The target is [ribosomal protein bS18]-alanine N-acetyltransferase from Desulfobacterales.

Target sequence: MMDGWRVEAMTEESIDPVVAIETASFLNPWSKLCFLEELSFKDSHNFILKLENSIQAYQIVAYLCCRVLVDELHILKLAVHPEHRRKGIATGFLSHCLNTFGTQQIKTVILDVRSSNSAAIGLYQKLDFQIIGQRPNYYFDTGESAFLMRKIY

Starting minibinder: SREELREAVREFVRELEGIDPDDYERRFELLKRFVRYLVRKGLFKNISEVLRELIEAMREAGFPEEEIDEVATMYLKYTSQ

The predicted pose of the binder on its target:
């Protein structure tokens, strides 16, 4: 855990800052209602990352939403506040969150990512994800392909 | 309209019943066609509304909760990128 970091469960009170990051990050952002419903789902695991200022309150700078299906962890959303990108935050945050799951509980982590998103692909490869497939015409907004990526424990 | 959405969702669910639940690829291809259809018809208003209708229709059709969770996760992954 890096200094000044606090990783917590996402709560209803954290939703407005999360939606702000979501809207700045994605062409088809989740709504506030979508995040609220995800928080209530029994096998959903939702995390926020806060950074501490020396004399001010914590700021939410990243979030992760994922679901556990039997022994597979499926990443639904991972985003970092635009002003905090390029500082290794996504890699460290995702690594920390993944480590909270026991290896007996989770055997693989699975996600889809836009084939043009080199930064995200590089991040996942640093954490030992591998591209295991490509889905042409995946994203309904652009028609772009997706890479299917998987980490095996 | 909401009724058009519900009918489209029920048709998707009926088609799912005809596919082996272990045939992820066929189920995923069906899901892609369904979402694209909703977008083309102006029925895809937001991710949450469609998800609620999908879950309700799958329960109504008698799908096991584990299978509903799998399809819901597939839908969310597809629509969240």
């Amino acid at each position: 855990m890096m200094d000044g970091w606090r990783v917590e469960a996402m709560t209803e009170e954290s939703i407005d800052p999360v939606v702000a990051i979501e809207t700045a990050s994605f062409l088809n952002p989740w709504s506030k209602l979508c995040f609220l419903e995800e928080l209530s789902f029994k096998d959903s695991h939702n995390f926020i990352l806060k950074l501490e200022n020396s004399i001010q309150a914590y700021q939410i700078v990243a979030y992760l939403c994922c679901r556990v299906l039997v022994d597979e962890l499926h990443i639904l959303k991972l985003a970092v506040h635009p002003e905090h990108r390029r500082k290794g935050i996504a890699t460290g945050f995702l690594s920390h969150c993944l480590n909270t799951f026991g290896t007996q509980q989770i055997k693989t982590v699975i996600l889809d990512v836009r084939s043009s998103n080199s930064a995200a692909i590089g991040l996942y490869q640093k954490l030992d994800f591998q591209i295991i497939g490509q889905r042409p015409n995946y994203y309904f907004d652009t028609g772009e392909s997706a890479f299917l990526m998987r980490k095996i424990y | 309209s909401r009724e058009e959405l519900r009918e489209a969702v029920r048709e998707f669910v009926r088609e799912l019943e005809g596919i082996d639940p272990d045939d992820y690829e066929r189920r995923f291809e069906l899901l892609k066609r369904f979402v694209r259809y909703l977008v083309r018809k102006g029925l895809f208003k937001n991710i949450s509304e469609v998800l609620r209708e999908l879950i309700e229709a799958m329960r109504e059709a008698g799908f096991p909760e584990e299978e509903i969770d799998e399809v819901a996760t597939m839908y969310l992954k597809y629509t969240s990128q």

All the structures and binding outcomes here are computed predictions, and none has been measured.

## Step 1: position 52

Our template, the best design so far, is initially the starting binder. We change R to E at position 52, in helix 3, where the arginine forms a salt bridge with target E37. The mutant is expected to be a weaker binder. It has no reliable pose, but putting an acid beside E37 probably turns attraction into repulsion.

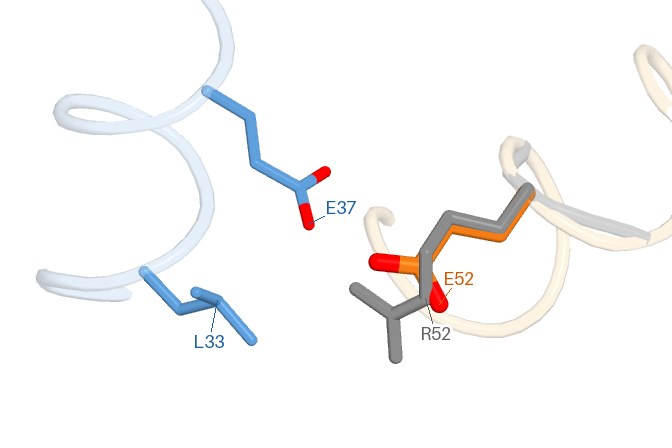
R to E at position 52, overlaid on the template's pose, with the old side chain gray, the new orange, and target L33 and E37 blue. Each close-up shows one of several predicted models, with close polar atoms joined by dashes; the discussion ignores those that don't recur across predictions.

## Step 2: position 81

Next is Q to S at position 81, the binder's last residue, which touches target D112, R114 and Y139. By the model, binding is about as likely as before, so we keep the template. Serine rests against target F26, and new contacts elsewhere may offset those lost.

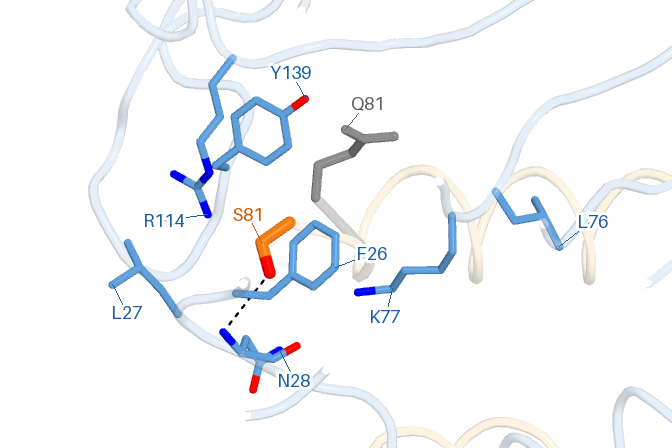
Q to S at position 81, with target F26, R114 and Y139.

## Step 3: position 69

In helix 4, we try D to S at position 69. The aspartate lies against target F41, near the similarly negative D43. Expected binding strength is essentially unchanged, and the template stays. Serine hydrogen-bonds to target D43 and R67; the contacts don't explain why that brings no gain.

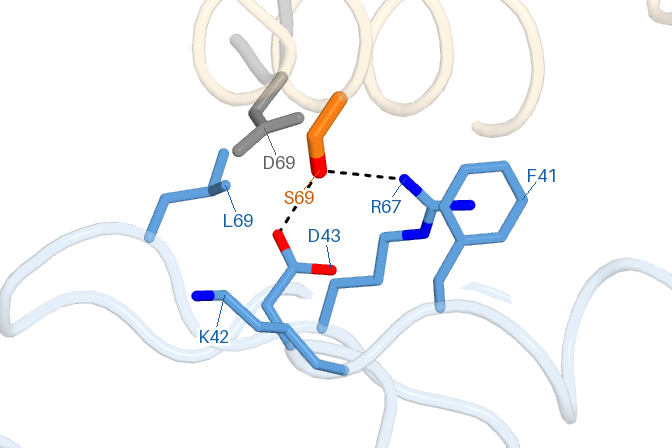
D to S at position 69, with target F41, D43 and R67.

## Step 4: positions 36 and 48

Now we pair R to F at position 36 with S to W at position 48. The old residues hydrogen-bond to the target backbone at N137 and C34, respectively. The model finds this variant about equally likely to bind, and neither mutation is kept. F36 meets target F140, and W48 covers target L33, E37 and F41, perhaps just repaying the lost bonds.

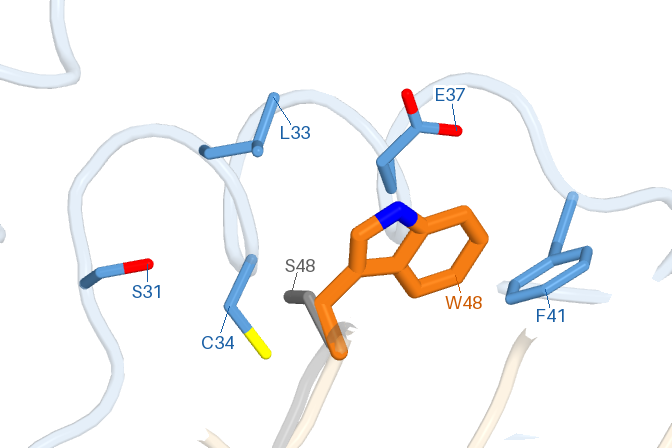
S to W at position 48, with target L33, E37 and F41.

## Step 5: positions 69 and 77

We combine D to H at position 69, beside target F41 and D43, with K to L at position 77. That lysine hydrogen-bonds to target H74 and touches target L76 and L111. A weaker binder is expected. No trustworthy pose emerges, and this step alone cannot divide the blame.

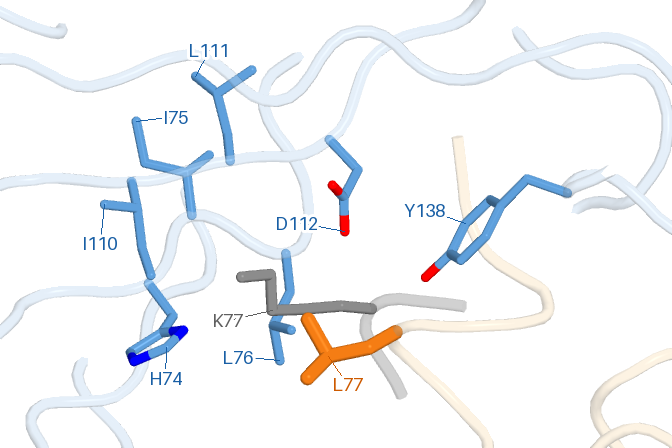
K to L at position 77, with target H74, L76 and L111.

## Step 6: position 69

What about D to H at position 69 alone, again next to target F41 and D43? This too is less likely to bind, by the model, so histidine hurts without the leucine. The pose is uncertain, but the ring may be too bulky for a site that tolerates serine.

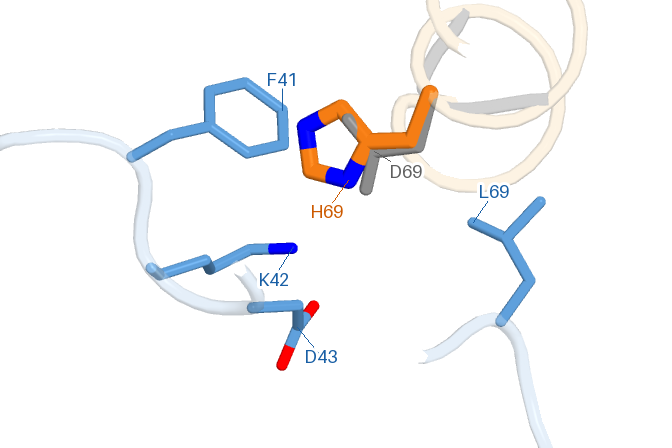
D to H at position 69, overlaid on the template's pose, with target F41 and D43.

## Step 7: positions 28 and 80

Here we make F to Y at position 28 and S to W at position 80. The phenylalanine leans on target R135 and Y138, while the serine hydrogen-bonds to target W30 and K77. The pair is expected to give a weaker binder. Tryptophan may crowd its neighbors, though without a dependable structure either mutation could be responsible.

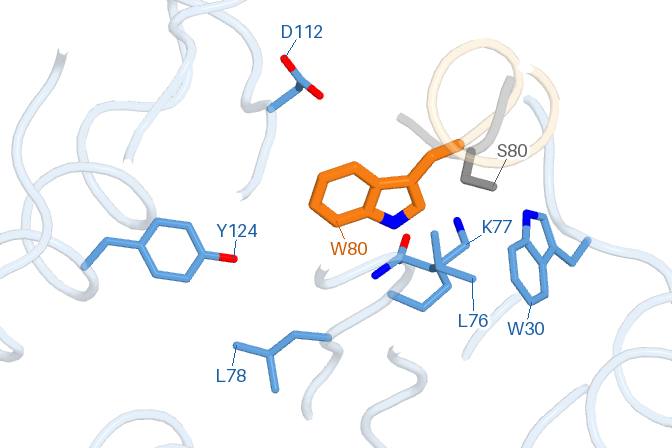
S to W at position 80, with target W30 and K77.

## Step 8: position 77

We try K to R at position 77, in helix 4, where lysine contacts target H74, L76 and L111. This design is expected to be a stronger binder and becomes the template. Arginine keeps the hydrogen bond to H74 and adds a salt bridge to target D112. Its broad, charged tip probably serves both partners well.

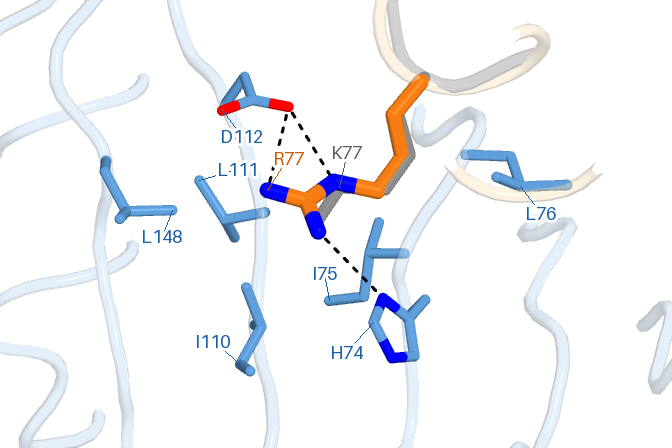
K to R at position 77, with target H74 and D112.

## Step 9: positions 77 and 80

Next come R to Y at position 77 and S to K at position 80, replacing the partners of target H74, D112 and W30. By the model, binding becomes far less likely. The pose is unresolved. Tyrosine cannot form the salt bridge, which plausibly matters, but the lysine may contribute too.

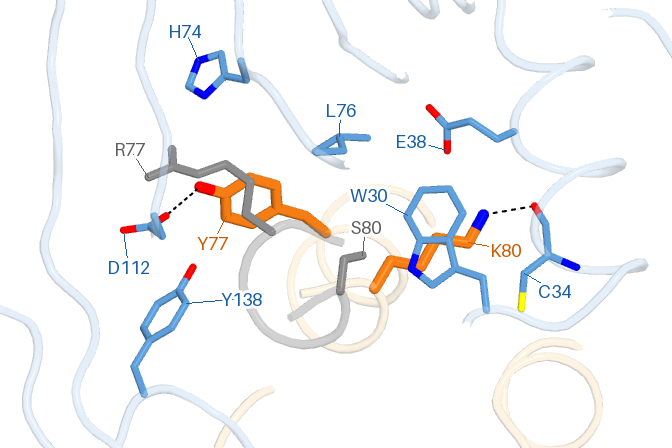
R to Y at position 77 and S to K at position 80, with target W30, H74 and D112.

## Step 10: position 46

In the loop before helix 3, we change N to D at position 46, which has no consistent contact with the target. The result is expected to be a far stronger binder, and we carry it forward. Aspartate hydrogen-bonds to target S31. A charged acceptor may anchor this loop better, although the gain is large for so modest a contact.

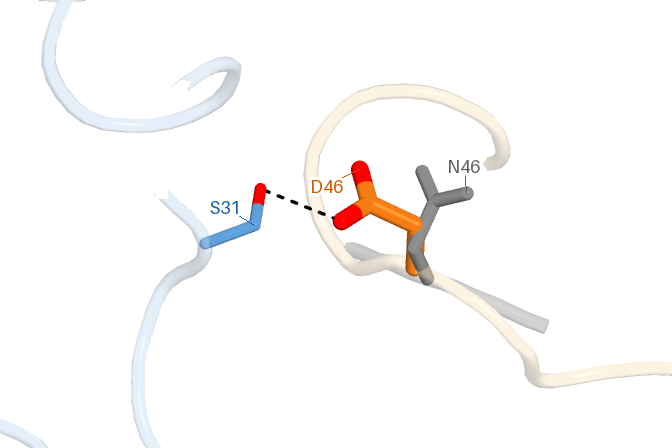
N to D at position 46, with target S31.

## Step 11: position 47

Next door, I to N at position 47 replaces a side chain resting on target C34. The model makes this variant less likely to bind. Asparagine only grazes target W30 and C34, suggesting that this nonpolar patch prefers a hydrophobic partner.

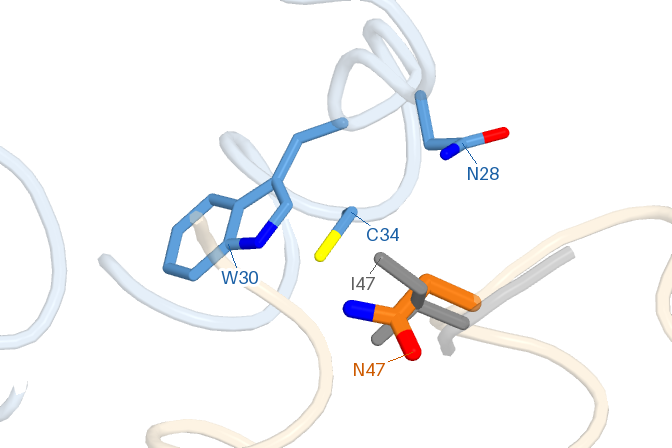
I to N at position 47, with target W30 and C34.

## Step 12: positions 25 and 48

We make E to D at position 25, which has a salt bridge to target R135, and S to R at position 48, which touches target C34. A much weaker binder is expected. The salt bridge survives and arginine lies against target L33 and E37, but binder D46 loses its bond to target S31. Arginine may displace that loop, though neither mutation is tested alone.

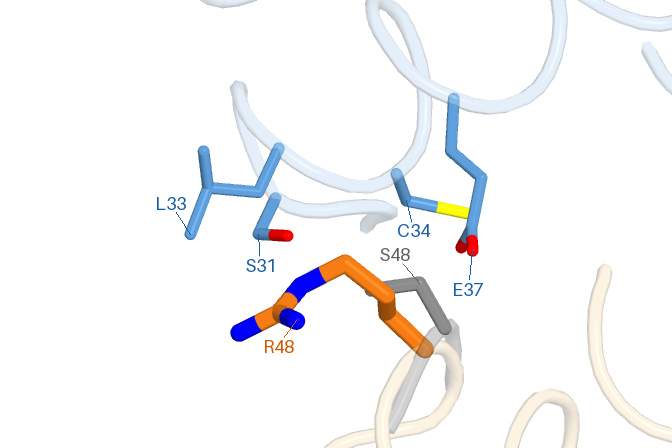
S to R at position 48, with target S31, L33 and E37.

## Step 13: position 80

Now take S to G at position 80. Serine nestles against target W30 and K77, hydrogen-bonding to both. The mutant is less likely to bind, by the model. Only its backbone bond to target K77 remains, so the lost side-chain contacts, and perhaps glycine's flexibility, are the likely cost.

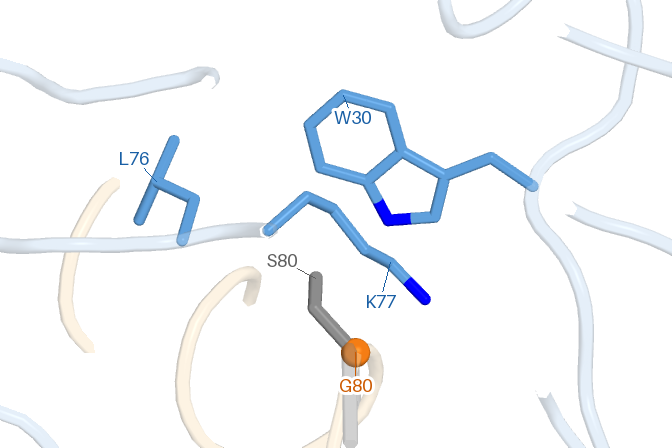
S to G at position 80, with target W30 and K77.

## Step 14: positions 48 and 69

We combine S to G at position 48, against target C34, with D to N at position 69, near the negative charge of target D43. This is expected to be a stronger binder, and both mutations join the template.

Glycine makes only glancing contact. Asparagine fits against target F41, D43 and L69, and hydrogen-bonds to target D43, R67 and the V68 backbone. Binder I47 and L76 also gain contact with target W30. A neutral amide plausibly replaces repulsion with bonding, but serine also removed that charge without benefit, and glycine may share the credit.

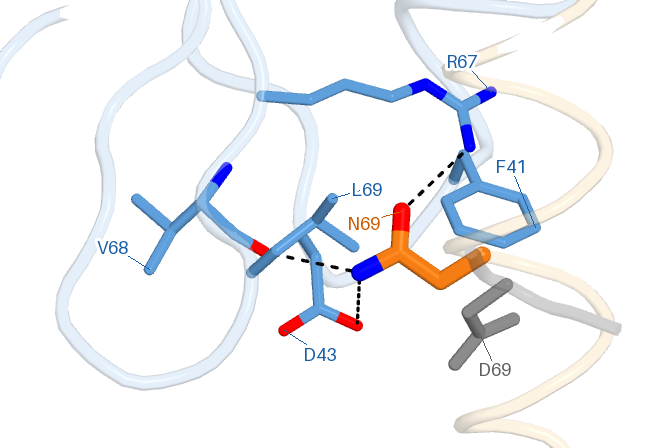
D to N at position 69, with target D43, R67 and V68.

## Step 15: position 69

N to Y at position 69 replaces the amide bonded to target D43, R67 and V68. By the model, the chance of binding falls. Tyrosine still makes extensive contact and bonds to the target backbone at D43 and V68. The contacts don't clearly explain the drop, though bulk or the lost bond to D43's side chain may matter.

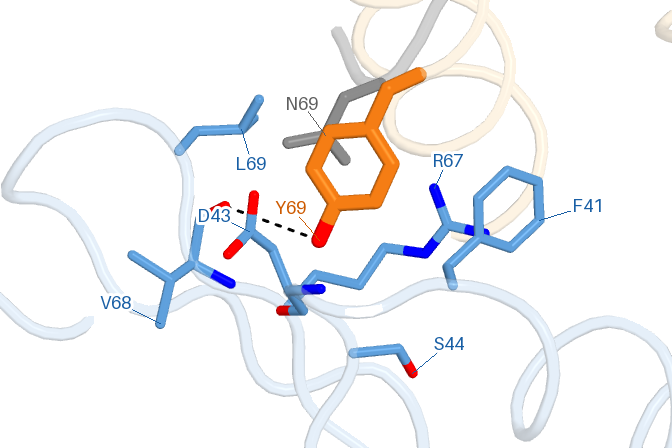
N to Y at position 69, with target F41, D43 and R67.

## Step 16: position 76

We turn to L to W at position 76, in helix 4, where leucine sits against target W30, E38 and L76. This is expected to be a far weaker binder. Tryptophan touches target W30, C34 and L76 and hydrogen-bonds to E38. However, binder D46 loses its bond to target S31, and N69 its packing against target D43. The large ring may push the binder out of register.

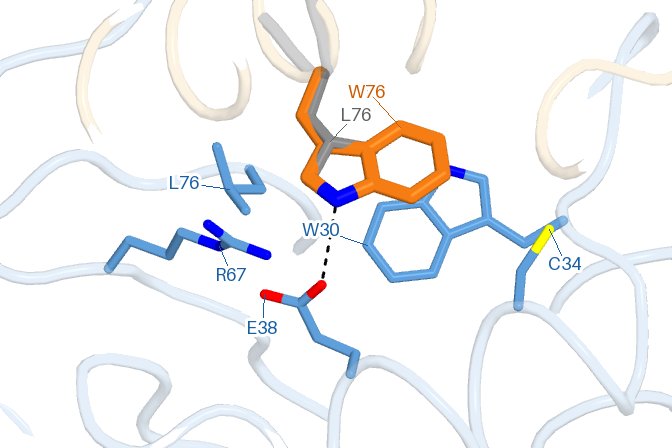
L to W at position 76, with target W30, C34 and E38.

## Step 17: positions 70 and 76

Now E to P at position 70, which only brushes target L69, accompanies L to W at position 76, beside target W30, E38 and L76. Binding is much less likely than for the template, by the model. Proline adds no contact, tryptophan sits as in the previous step, and binder D46 and N69 again lose contacts. Tryptophan alone could account for this, although proline may also strain the helix.

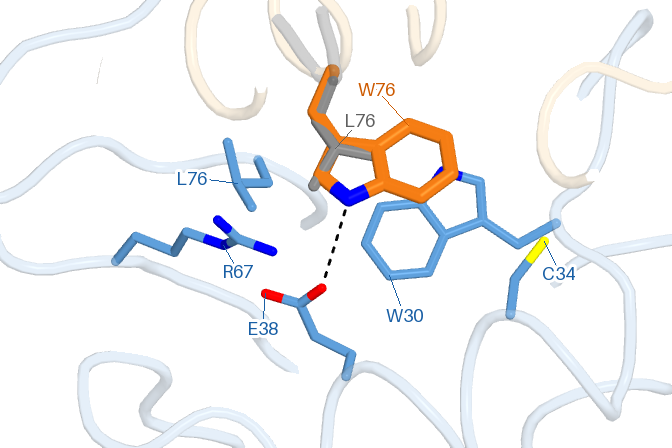
L to W at position 76, with target W30, E38 and L76.

## Step 18: position 69

We try N to M at position 69, again replacing the partner of target D43, R67 and V68. The expectation is a much weaker binder. Methionine hardly engages the site, probably because its longer, nonpolar side chain cannot reproduce the amide's hydrogen bonds.

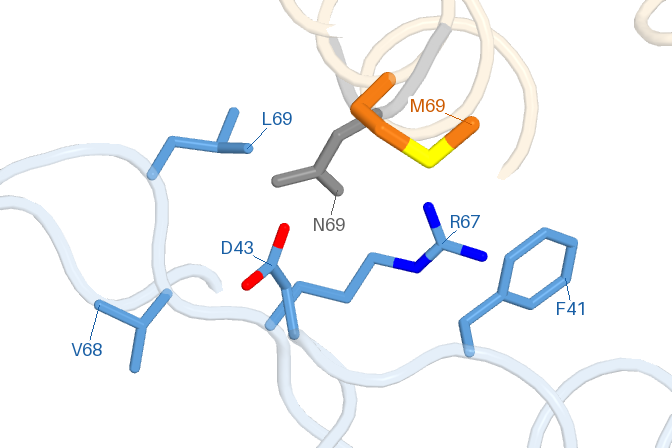
N to M at position 69, with target D43, R67 and V68.

## Step 19: positions 47 and 77

We pair I to S at position 47, which touches target W30, with R to L at position 77, which engages target H74 and D112. By the model, this variant is far less likely to bind. Serine only skims the surface, and leucine rests on target L76 without arginine's hydrogen bond or salt bridge. Both losses could contribute.

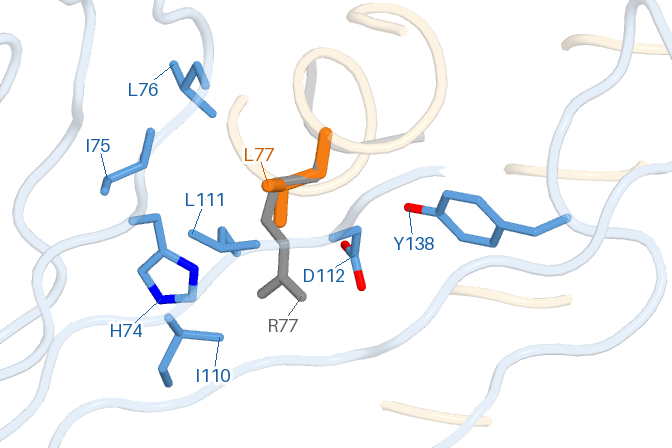
R to L at position 77, with target H74, L76 and D112.

## What this target wants

The best design is the template from step 14, expected to be a far stronger binder than the start. It carries N to D at position 46, S to G at position 48, D to N at position 69 and K to R at position 77.

Final sequence: SREELREAVREFVRELEGIDPDDYERRFELLKRFVRYLVRKGLFKDIGEVLRELIEAMREAGFPEEEINEVATMYLRYTSQ

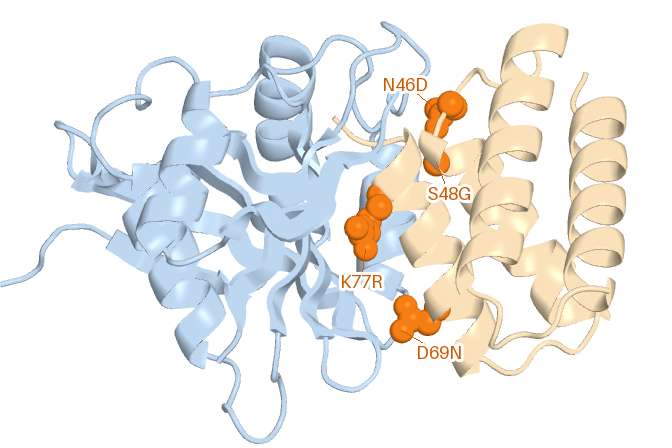
The final complex, with the target pale blue, the binder pale orange and side chains that differ from the start as orange spheres.

The predictions favor well-placed polar anchors: aspartate at 46 for target S31, arginine at 77 for target H74 and D112, and serine at 80 for target W30. At 69 they favor a compact, neutral hydrogen-bonding residue facing target D43 and R67, with asparagine doing best alongside glycine at 48.

They also favor moderately sized hydrophobic residues near target W30, namely isoleucine at 47 and leucine at 76, and a positive charge at 52 opposite target E37. In the modelled complex, binder F28, V35, V39, F44 and Y78 cover the patch around target Y138 and F140, though none is tested alone.

The predictions argue against an acid at 52, bulky residues at 69 or 76, a polar residue at 47, and stripping the side chain from 80. A larger side chain can add contacts locally and still lower predicted binding, apparently by disturbing anchors elsewhere.